# Reading the interface of a SirA minibinder, mutation by mutation

SirA is the sporulation inhibitor of replication protein from Bacillaceae. The site considered here is a helical surface with aromatic, aliphatic and charged side chains.

Target sequence: MRKYDIYLIEDEFALHYFQKEHLMYRLFAEYKTSGVDRDRYVKKQIEYITKKIPILQLRWMLEKRLGKDPNWTALSDKEYKYEKENSKARLELAGDFIFMEAEGTVEAETVFFEVLRKLNPCFLAMNYADHVYGWLNPVKQRKFCIK

Starting binder, 89 residues: MRRELRRELKRLLDIFEDIVDDEDFEEKMAEDEEEARRLKEEMKEAMELIKEIGDDPEELAKAIRKLRKIVLKLIYLFSSRLSYIGRRG

Folding the sequences together gives this model.
């Protein structure tokens, strides 16, 4: 079982920390492992640098790209599945971030990652258990070009 | 426009208040105590200047940009303080 926390990072901070994602990961890992009230300084920083998930736009893109795919199911307006024989993923819109669980091959979660990277280049995905993290769009965007 | 800028300014100031009011903040940063002290002084100075700003959108935007740069340094301070976990390619 793979578990991802996916945050939408505010453009300026995503730009500054592009190719420095280990620093972002450390900040979020501190927040995740220390408990809510242990280090409130980190909590307020994370809250400032993360953007609200654009739920209506995300739902529209999911339906547009996956609505005719027999493997895709909308369980609610905030919970979605993509399931094939050997690949399963469940996406949950948890307010200020996106939670995803995945099992089997990476095909199912990759379907959701592709939708998210099209929506916005500044999504940061983090799997704390495996210490795997990265931007969903690792290719440098025009916005990140030098001058 | 002014309402949105004031709201963002309040969010930034809220980050700084907890740190400025913590007399032990620099000590908690250990090897980075000197940089932590410098950042705390930067925050105090910025908070004092904000008290003099009226509702001029240009002044509010300028203040927000200054405070956001301080947040960038703050994130670096906290991230560099933590044990290195490793980069994943």
């Amino acid at each position: 079982m793979r578990k991802y926390d996916i945050y939408l990072i505010e453009d300026e901070f995503a730009l500054h920390y592009f190719q420095k994602e280990h620093l972002m990961y450390r900040l979020f890992a501190e927040y995740k492992t220390s408990g809510v009230d242990r280090d409130r300084y980190v909590k307020k920083q994370i809250e400032y640098i993360t953007k609200k998930i654009p739920i209506l736009q995300l739902r529209w893109m999911l339906e547009k790209r996956l609505g005719k795919d027999p493997n895709w199911t909308a369980l609610s307006d905030k919970e979605y599945k993509y399931e094939k024989e050997n690949s399963k993923a469940r996406l949950e819109l948890a307010g200020d971030f996106i939670f995803m669980e995945a099992e089997g091959t990476v095909e199912a979660e990759t379907v959701f990652f592709e939708v998210l990277r099209k929506l916005n280049p500044c999504f940061l995905a983090m799997n704390y258990a495996d210490h795997v993290y990265g931007w969903l769009n690792p290719v440098k965007q025009r916005k990140f070009c030098i001058k | 426009m002014r309402r949105e800028l004031r709201r963002e300014l309040k969010r930034l100031l809220d980050i700084f208040e907890d740190i400025v009011d913590d007399e032990d903040f620099e000590e908690k940063m250990a090897e980075d105590e000197e940089e932590a002290r410098r950042l705390k002084e930067e925050m105090k100075e910025a908070m004092e200047l904000i008290k003099e700003i009226g509702d001029d959108p240009e002044e509010l935007a300028k203040a927000i940009r200054k405070l956001r740069k301080i947040v960038l340094k703050l994130i670096y301070l906290f991230s560099s303080r933590l044990s290195y976990i490793g980069r994943r390619g």

All structures and binding outcomes below come from computation, and none has been measured. Each step mutates the incumbent, the best binder so far, and is judged against it. Mutated residues belong to the binder, and the partners they touch belong to SirA.

## Step 1: L82N

Q: L82, in the binder's tail, rests against SirA's R26 and E30. In what direction, if any, would L82N move predicted binding?

A: Sharply downward. No reliable bound structure emerges. The starting design may depend on this leucine's nonpolar contact, which the polar asparagine cannot replace.

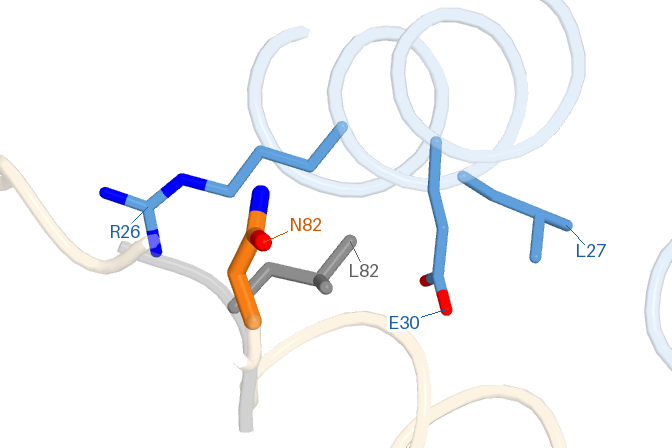
L82N near SirA's R26, L27 and E30, with the old side chain gray, the new one orange and target residues blue. In every panel, a dashed line is a polar contact in that particular model; the discussion ignores those that don't recur across predictions.

## Step 2: E8L and L74R

Q: E8 hydrogen-bonds to and lies against SirA's Y48, while L74 touches Q45. Judge the E8L/L74R variant: does predicted binding drop?

A: Yes, steeply, and the binder's placement becomes uncertain. Leucine cannot keep the side-chain hydrogen bond, and arginine brings charge to a packing position. Either could be responsible.

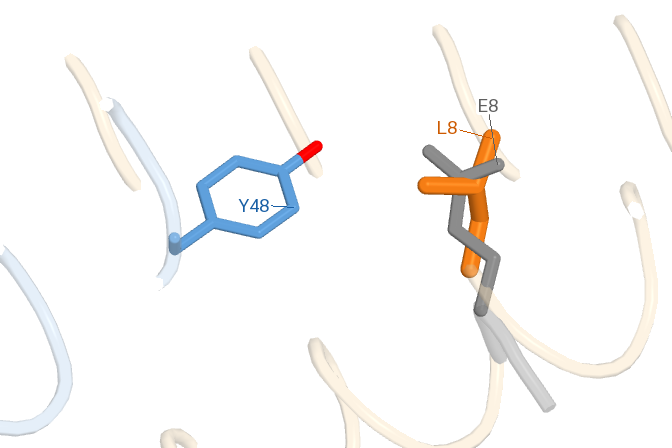
E8L beside SirA's Y48.

## Step 3: I19W

Q: I19, in helix 1, leans on SirA's Y41. With I19W, is modelled binding tightened or loosened?

A: Loosened, by the look of it. Tryptophan still touches Y41, but the binder's F78 trades Y41 and Q45 for L27 and E30, and its I75 loses M24. The large ring probably disturbs neighboring packing.

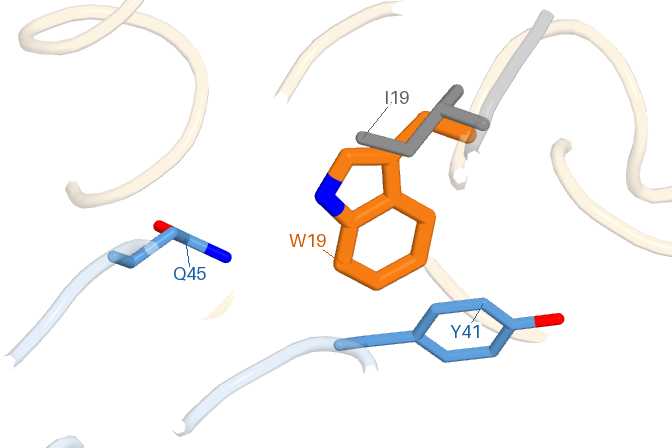
I19W with SirA's Y41 and Q45.

## Step 4: L12D and Y84F

Q: L12 sits against SirA's Y48, and Y84 against H22 and R26. What are L12D and Y84F likely to do to binding?

A: Likely diminish it greatly, with no dependable complex predicted. Putting a carboxylate against an aromatic face seems costlier than removing a hydroxyl from the tail, but the two are not tested apart.

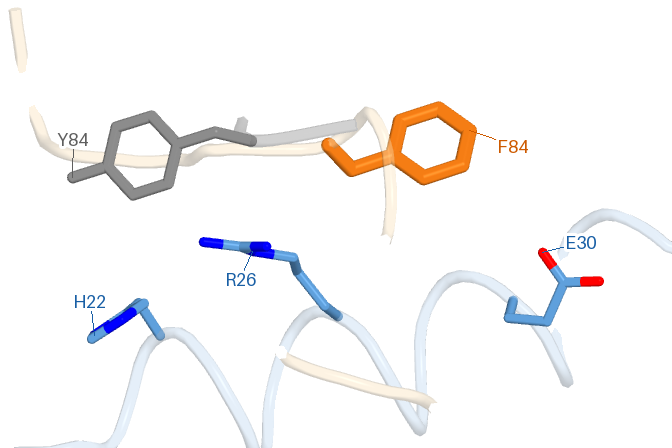
Y84F, overlaid on the earlier design's pose, near SirA's H22, R26 and E30.

## Step 5: R68Q and L74V

Q: R68 forms salt bridges with SirA's E10 and E12 and hydrogen-bonds to Y48, while L74 touches Q45. Can you tell how predicted binding shifts, if at all, with R68Q and L74V?

A: It shifts far downward, leaving no trustworthy binding arrangement. Neutral glutamine cannot form salt bridges and valine has less reach, so both may contribute.

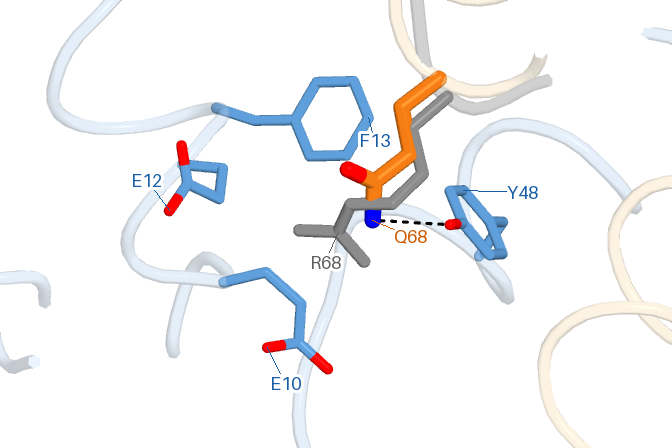
R68Q among SirA's E10, E12, F13 and Y48.

## Step 6: L72K

Q: L72, in helix 4, contacts SirA's F13 and H16, and its backbone hydrogen-bonds to Y17. Which way, if any, would L72K move predicted binding?

A: Upward, and this variant becomes the incumbent. Lysine keeps those contacts and adds a salt bridge to E12. Its hydrocarbon stem apparently stands in for leucine while its charged tip reaches the acid. Elsewhere, the binder's L82 loses contact with R26.

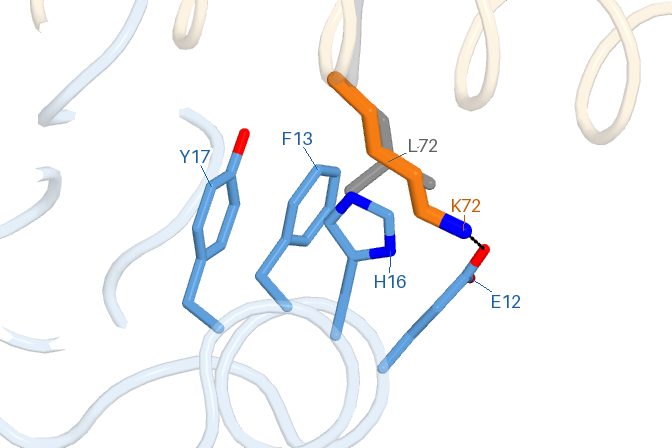
L72K with SirA's E12, F13, H16 and Y17.

## Step 7: E8N and F78Q

Q: E8 hydrogen-bonds to SirA's Y48, and F78 now lies against SirA's R38, Y41, V42 and Q45. Judge the E8N/F78Q variant: does predicted binding drop?

A: No, it climbs, and both mutations are carried forward. N8 preserves the hydrogen bond and packing with Y48. Q78 gives up the ring's contacts but hydrogen-bonds to Q45, which the binder's I15 now touches too. Pairing two amides may suit this spot, though neither mutation can claim the gain alone.

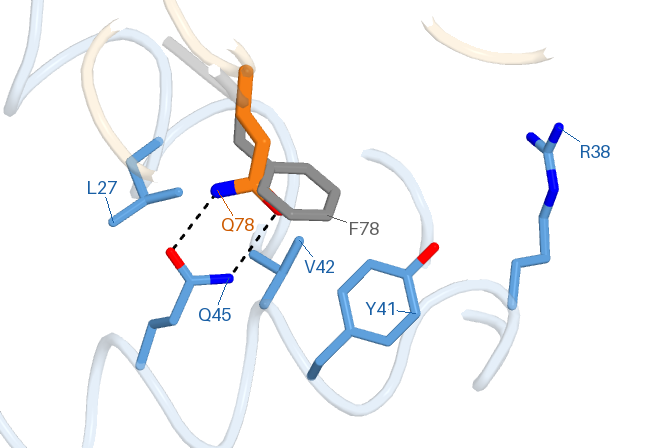
F78Q amid SirA's L27, R38, Y41, V42 and Q45.

## Step 8: I19V and V71L

Q: I19 touches SirA's Y41, and V71 touches F13. With I19V and V71L, is modelled binding tightened or loosened?

A: Tightened, by the look of it, so both join the incumbent. V19 retains Y41, while L71 spans F13, Q45 and Y48. Leucine plausibly fills space that valine leaves open, although some contacts elsewhere disappear and the credit belongs to the pair.

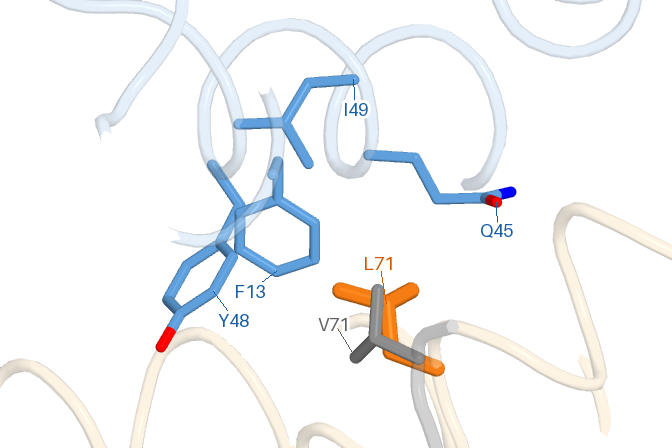
V71L among SirA's F13, Q45, Y48 and I49.

## Step 9: K51R

Q: K51, in helix 3, has no lasting contact with SirA. What is K51R likely to do to binding?

A: Likely nothing, according to the prediction, and the incumbent stays. Arginine keeps the same charge and also remains clear of the target.

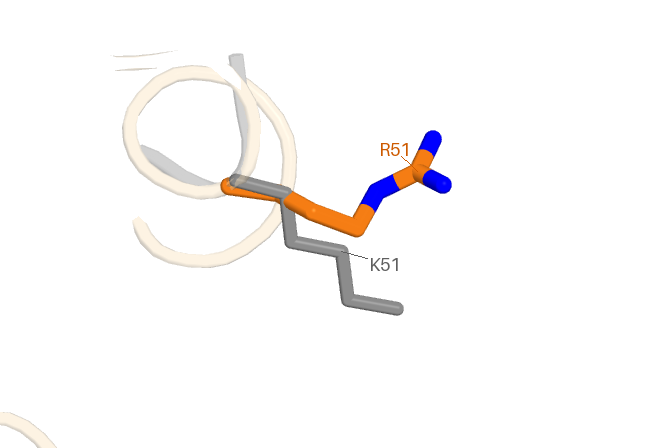
K51R, with no target residue near enough to draw.

## Step 10: F25M

Q: F25, in helix 2, only grazes SirA's Y41. How does predicted binding shift, if at all, with F25M?

A: It shifts downward. M25 makes no stable target contact, and the binder's M29 meets Y41 instead. The binder's D18 loses a salt bridge to R40, and its L74 loses Q45. The phenyl ring may help position these other residues.

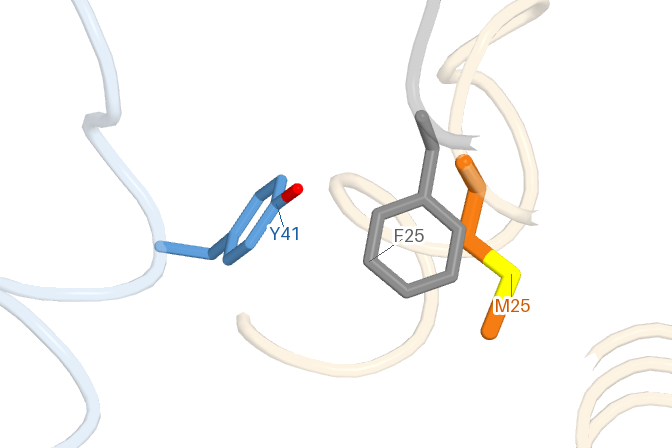
F25M near SirA's Y41.

## Step 11: R11K

Q: R11 lies against SirA's Y48 and hydrogen-bonds to the backbone of E47. In what direction, if any, would R11K move predicted binding?

A: No direction; it stays about level, and R11 is kept. Lysine retains the Y48 packing without the hydrogen bond, suggesting that bond is dispensable. SirA's D39 also gains one favorable and one unfavorable charged neighbor.

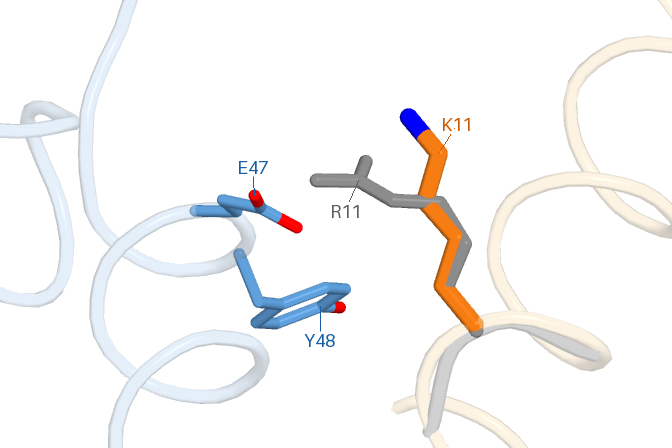
R11K beside SirA's E47 and Y48.

## Step 12: I15K and I75L

Q: I15 rests on SirA's K44 and Q45, and I75 on Y17 and L27. Judge the I15K/I75L variant: does predicted binding drop?

A: Yes, it drops heavily, and no convincing complex forms. The new lysine could be repelled by K44, and leucine's different branching could spoil the fit at 75.

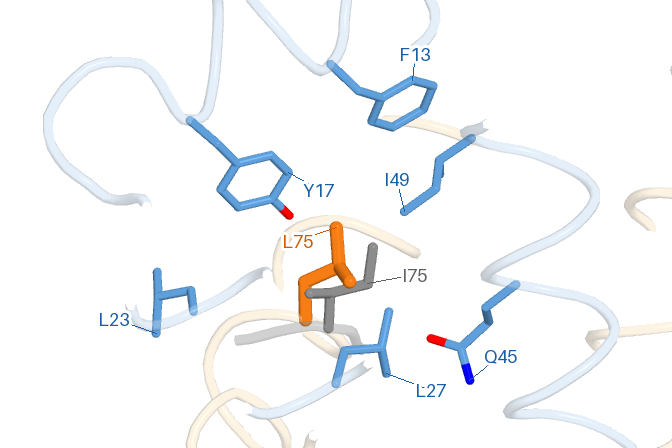
I75L, overlaid on the earlier design's pose, with SirA's F13, Y17, L23, L27, Q45 and I49.

## Step 13: K72S and Q78F

Q: K72 forms a salt bridge with SirA's E12 and lies along F13 and H16, while Q78 hydrogen-bonds to Q45. With K72S and Q78F, is modelled binding tightened or loosened?

A: Much loosened, by the look of it. S72 merely brushes F13, H16 and Y17, and F78 touches Y41 without bonding to Q45. Earlier incumbents tolerate F78, which casts suspicion on serine's lack of reach and charge without proving the case.

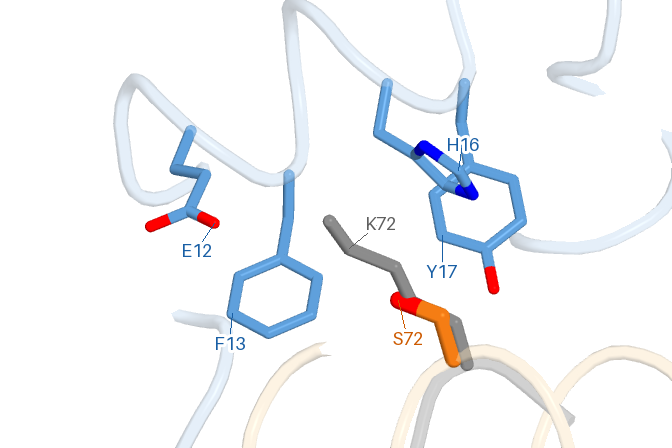
K72S with SirA's E12, F13, H16 and Y17.

## Step 14: L74P and I75F

Q: L74 contacts SirA's Q45, and I75 contacts Y17 and L27. What are L74P and I75F likely to do to binding?

A: Likely diminish it severely. The modelled binder shifts position, with P74 skimming Y17 and F75 meeting Q45. Hydrogen bonds to Y41, Q45 and the L23 backbone vanish. Proline may distort helix 4, and the added ring may crowd the interface.

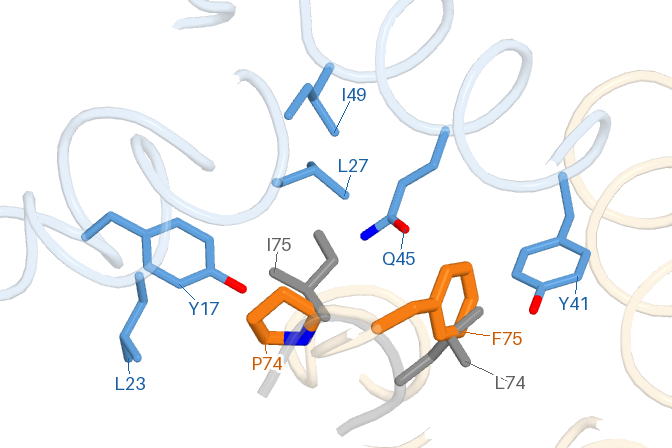
L74P and I75F near SirA's Y17, L23, L27, Y41, Q45 and I49.

## Step 15: R38E and L82N

Q: In this incumbent, neither the binder's R38 nor its L82 touches SirA consistently. How does predicted binding shift, if at all, with R38E and L82N?

A: It hardly shifts, and neither is adopted. Both new residues stay off the target. L82N is very costly in step 1, where the leucine makes contacts, so its effect seems to depend on the surrounding design.

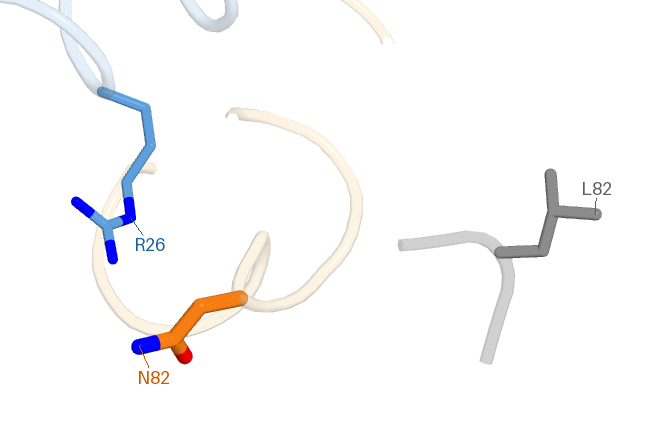
L82N near SirA's R26, with the old binder overlaid on the new pose.

## Step 16: A30G and A61R

Q: A30, in a loop, and A61, in helix 4, have no regular partners on SirA. Which way, if any, would A30G and A61R move predicted binding?

A: Neither way to speak of, so the incumbent stands. The replacements make no steady contacts either, which probably explains the tolerance.

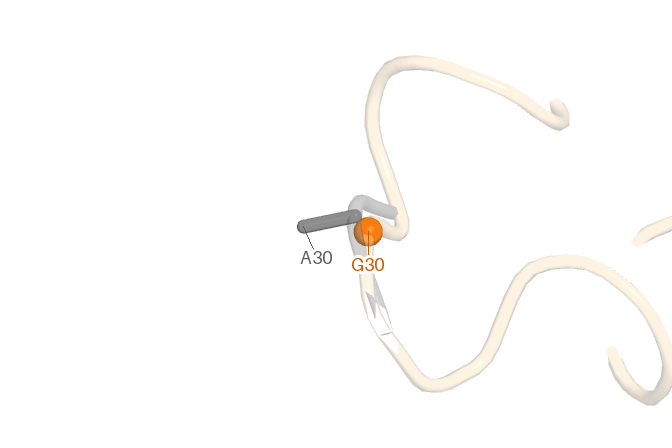
A30G, with no target residue close enough to show.

## Step 17: I15L and R68Y

Q: I15 touches SirA's K44 and Q45. R68 forms a salt bridge with E12, lies against F13 and Y48, and hydrogen-bonds to Y48. Judge the I15L/R68Y variant: does predicted binding drop?

A: Yes, drastically, and the bound geometry is no longer credible. As in step 5, position 68 loses its charge, a plausible cause, though the reshaped side chain at 15 may also matter.

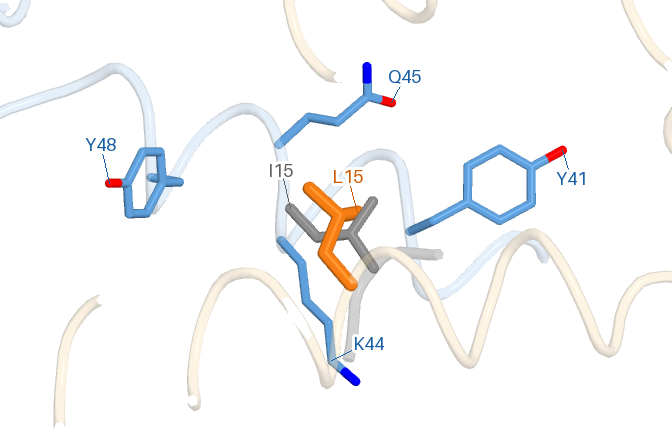
I15L near SirA's Y41, K44, Q45 and Y48.

## Step 18: K28R and K72R

Q: K28 lightly brushes SirA's Y41, while K72 pairs with E12 and contacts F13 and H16. With K28R and K72R, is modelled binding tightened or loosened?

A: Loosened, by the look of it. Yet R28 hydrogen-bonds to Y41, and R72 keeps the salt bridge and both ring contacts while its backbone bonds to Y17. These contacts do not explain the decline.

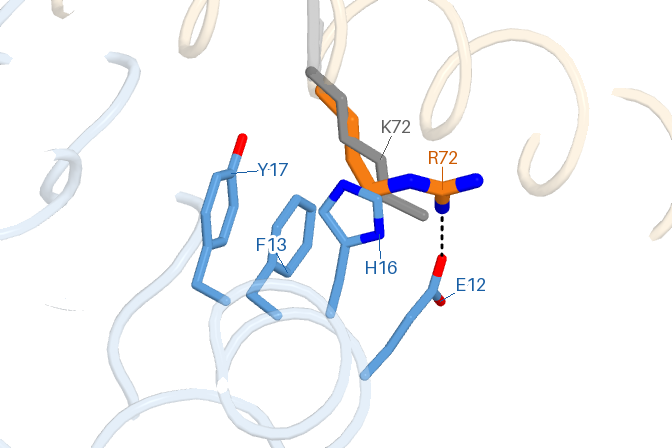
K72R with SirA's E12, F13, H16 and Y17.

## The resulting design

The best design is the incumbent from step 8, carrying E8N, I19V, V71L, L72K and F78Q. It is predicted to bind far better than the start, with a confidently modelled interface.

Final sequence: MRRELRRNLKRLLDIFEDVVDDEDFEEKMAEDEEEARRLKEEMKEAMELIKEIGDDPEELAKAIRKLRKILKKLIYLQSSRLSYIGRRG

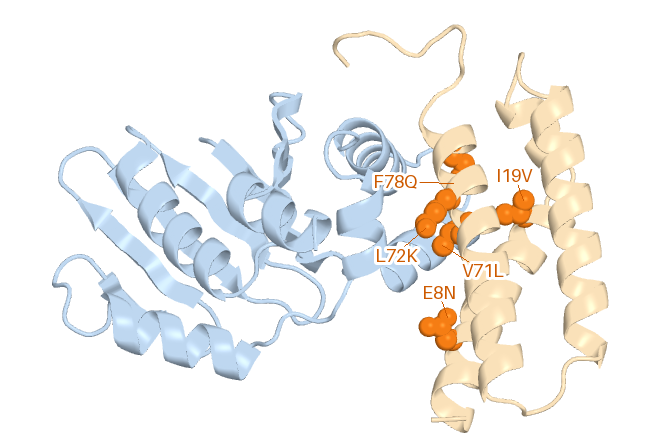
The final complex, with SirA pale blue, the binder pale orange and side chains that differ from the start as orange spheres.

## What SirA wants from a binder

The predictions favor an interface carried by binder helices 1 and 4. On helix 4, they favor R68 and K72, whose charges meet SirA's E12 while their stems cover aromatic rings. Aliphatic L71, L74 and I75 supply packing against the target's F13, Y17, L27, Q45 and Y48. Polar Q78 bonds to SirA's Q45, and the binder's Y76 and S79 engage L23.

Along helix 1, the favored design surrounds SirA's Y48 with a hydrogen-bonding N8, a long R11 and a nonpolar L12. Binder I15 rests on the target's K44 and Q45, and acidic D18 pairs with R40 and K44. Compact V19 and nearby D22 meet SirA's Y41, with the binder's F25 apparently lending support.

The predictions disfavor tryptophan at binder position 19 and methionine at 25. With less certainty, since the evidence comes from paired mutations, they also disfavor losing the charge at 68, serine at 72, charges at 12, 15 or 74, proline at 74, and reshaping I75. The substitutions tried away from the interface leave predicted binding about where it is.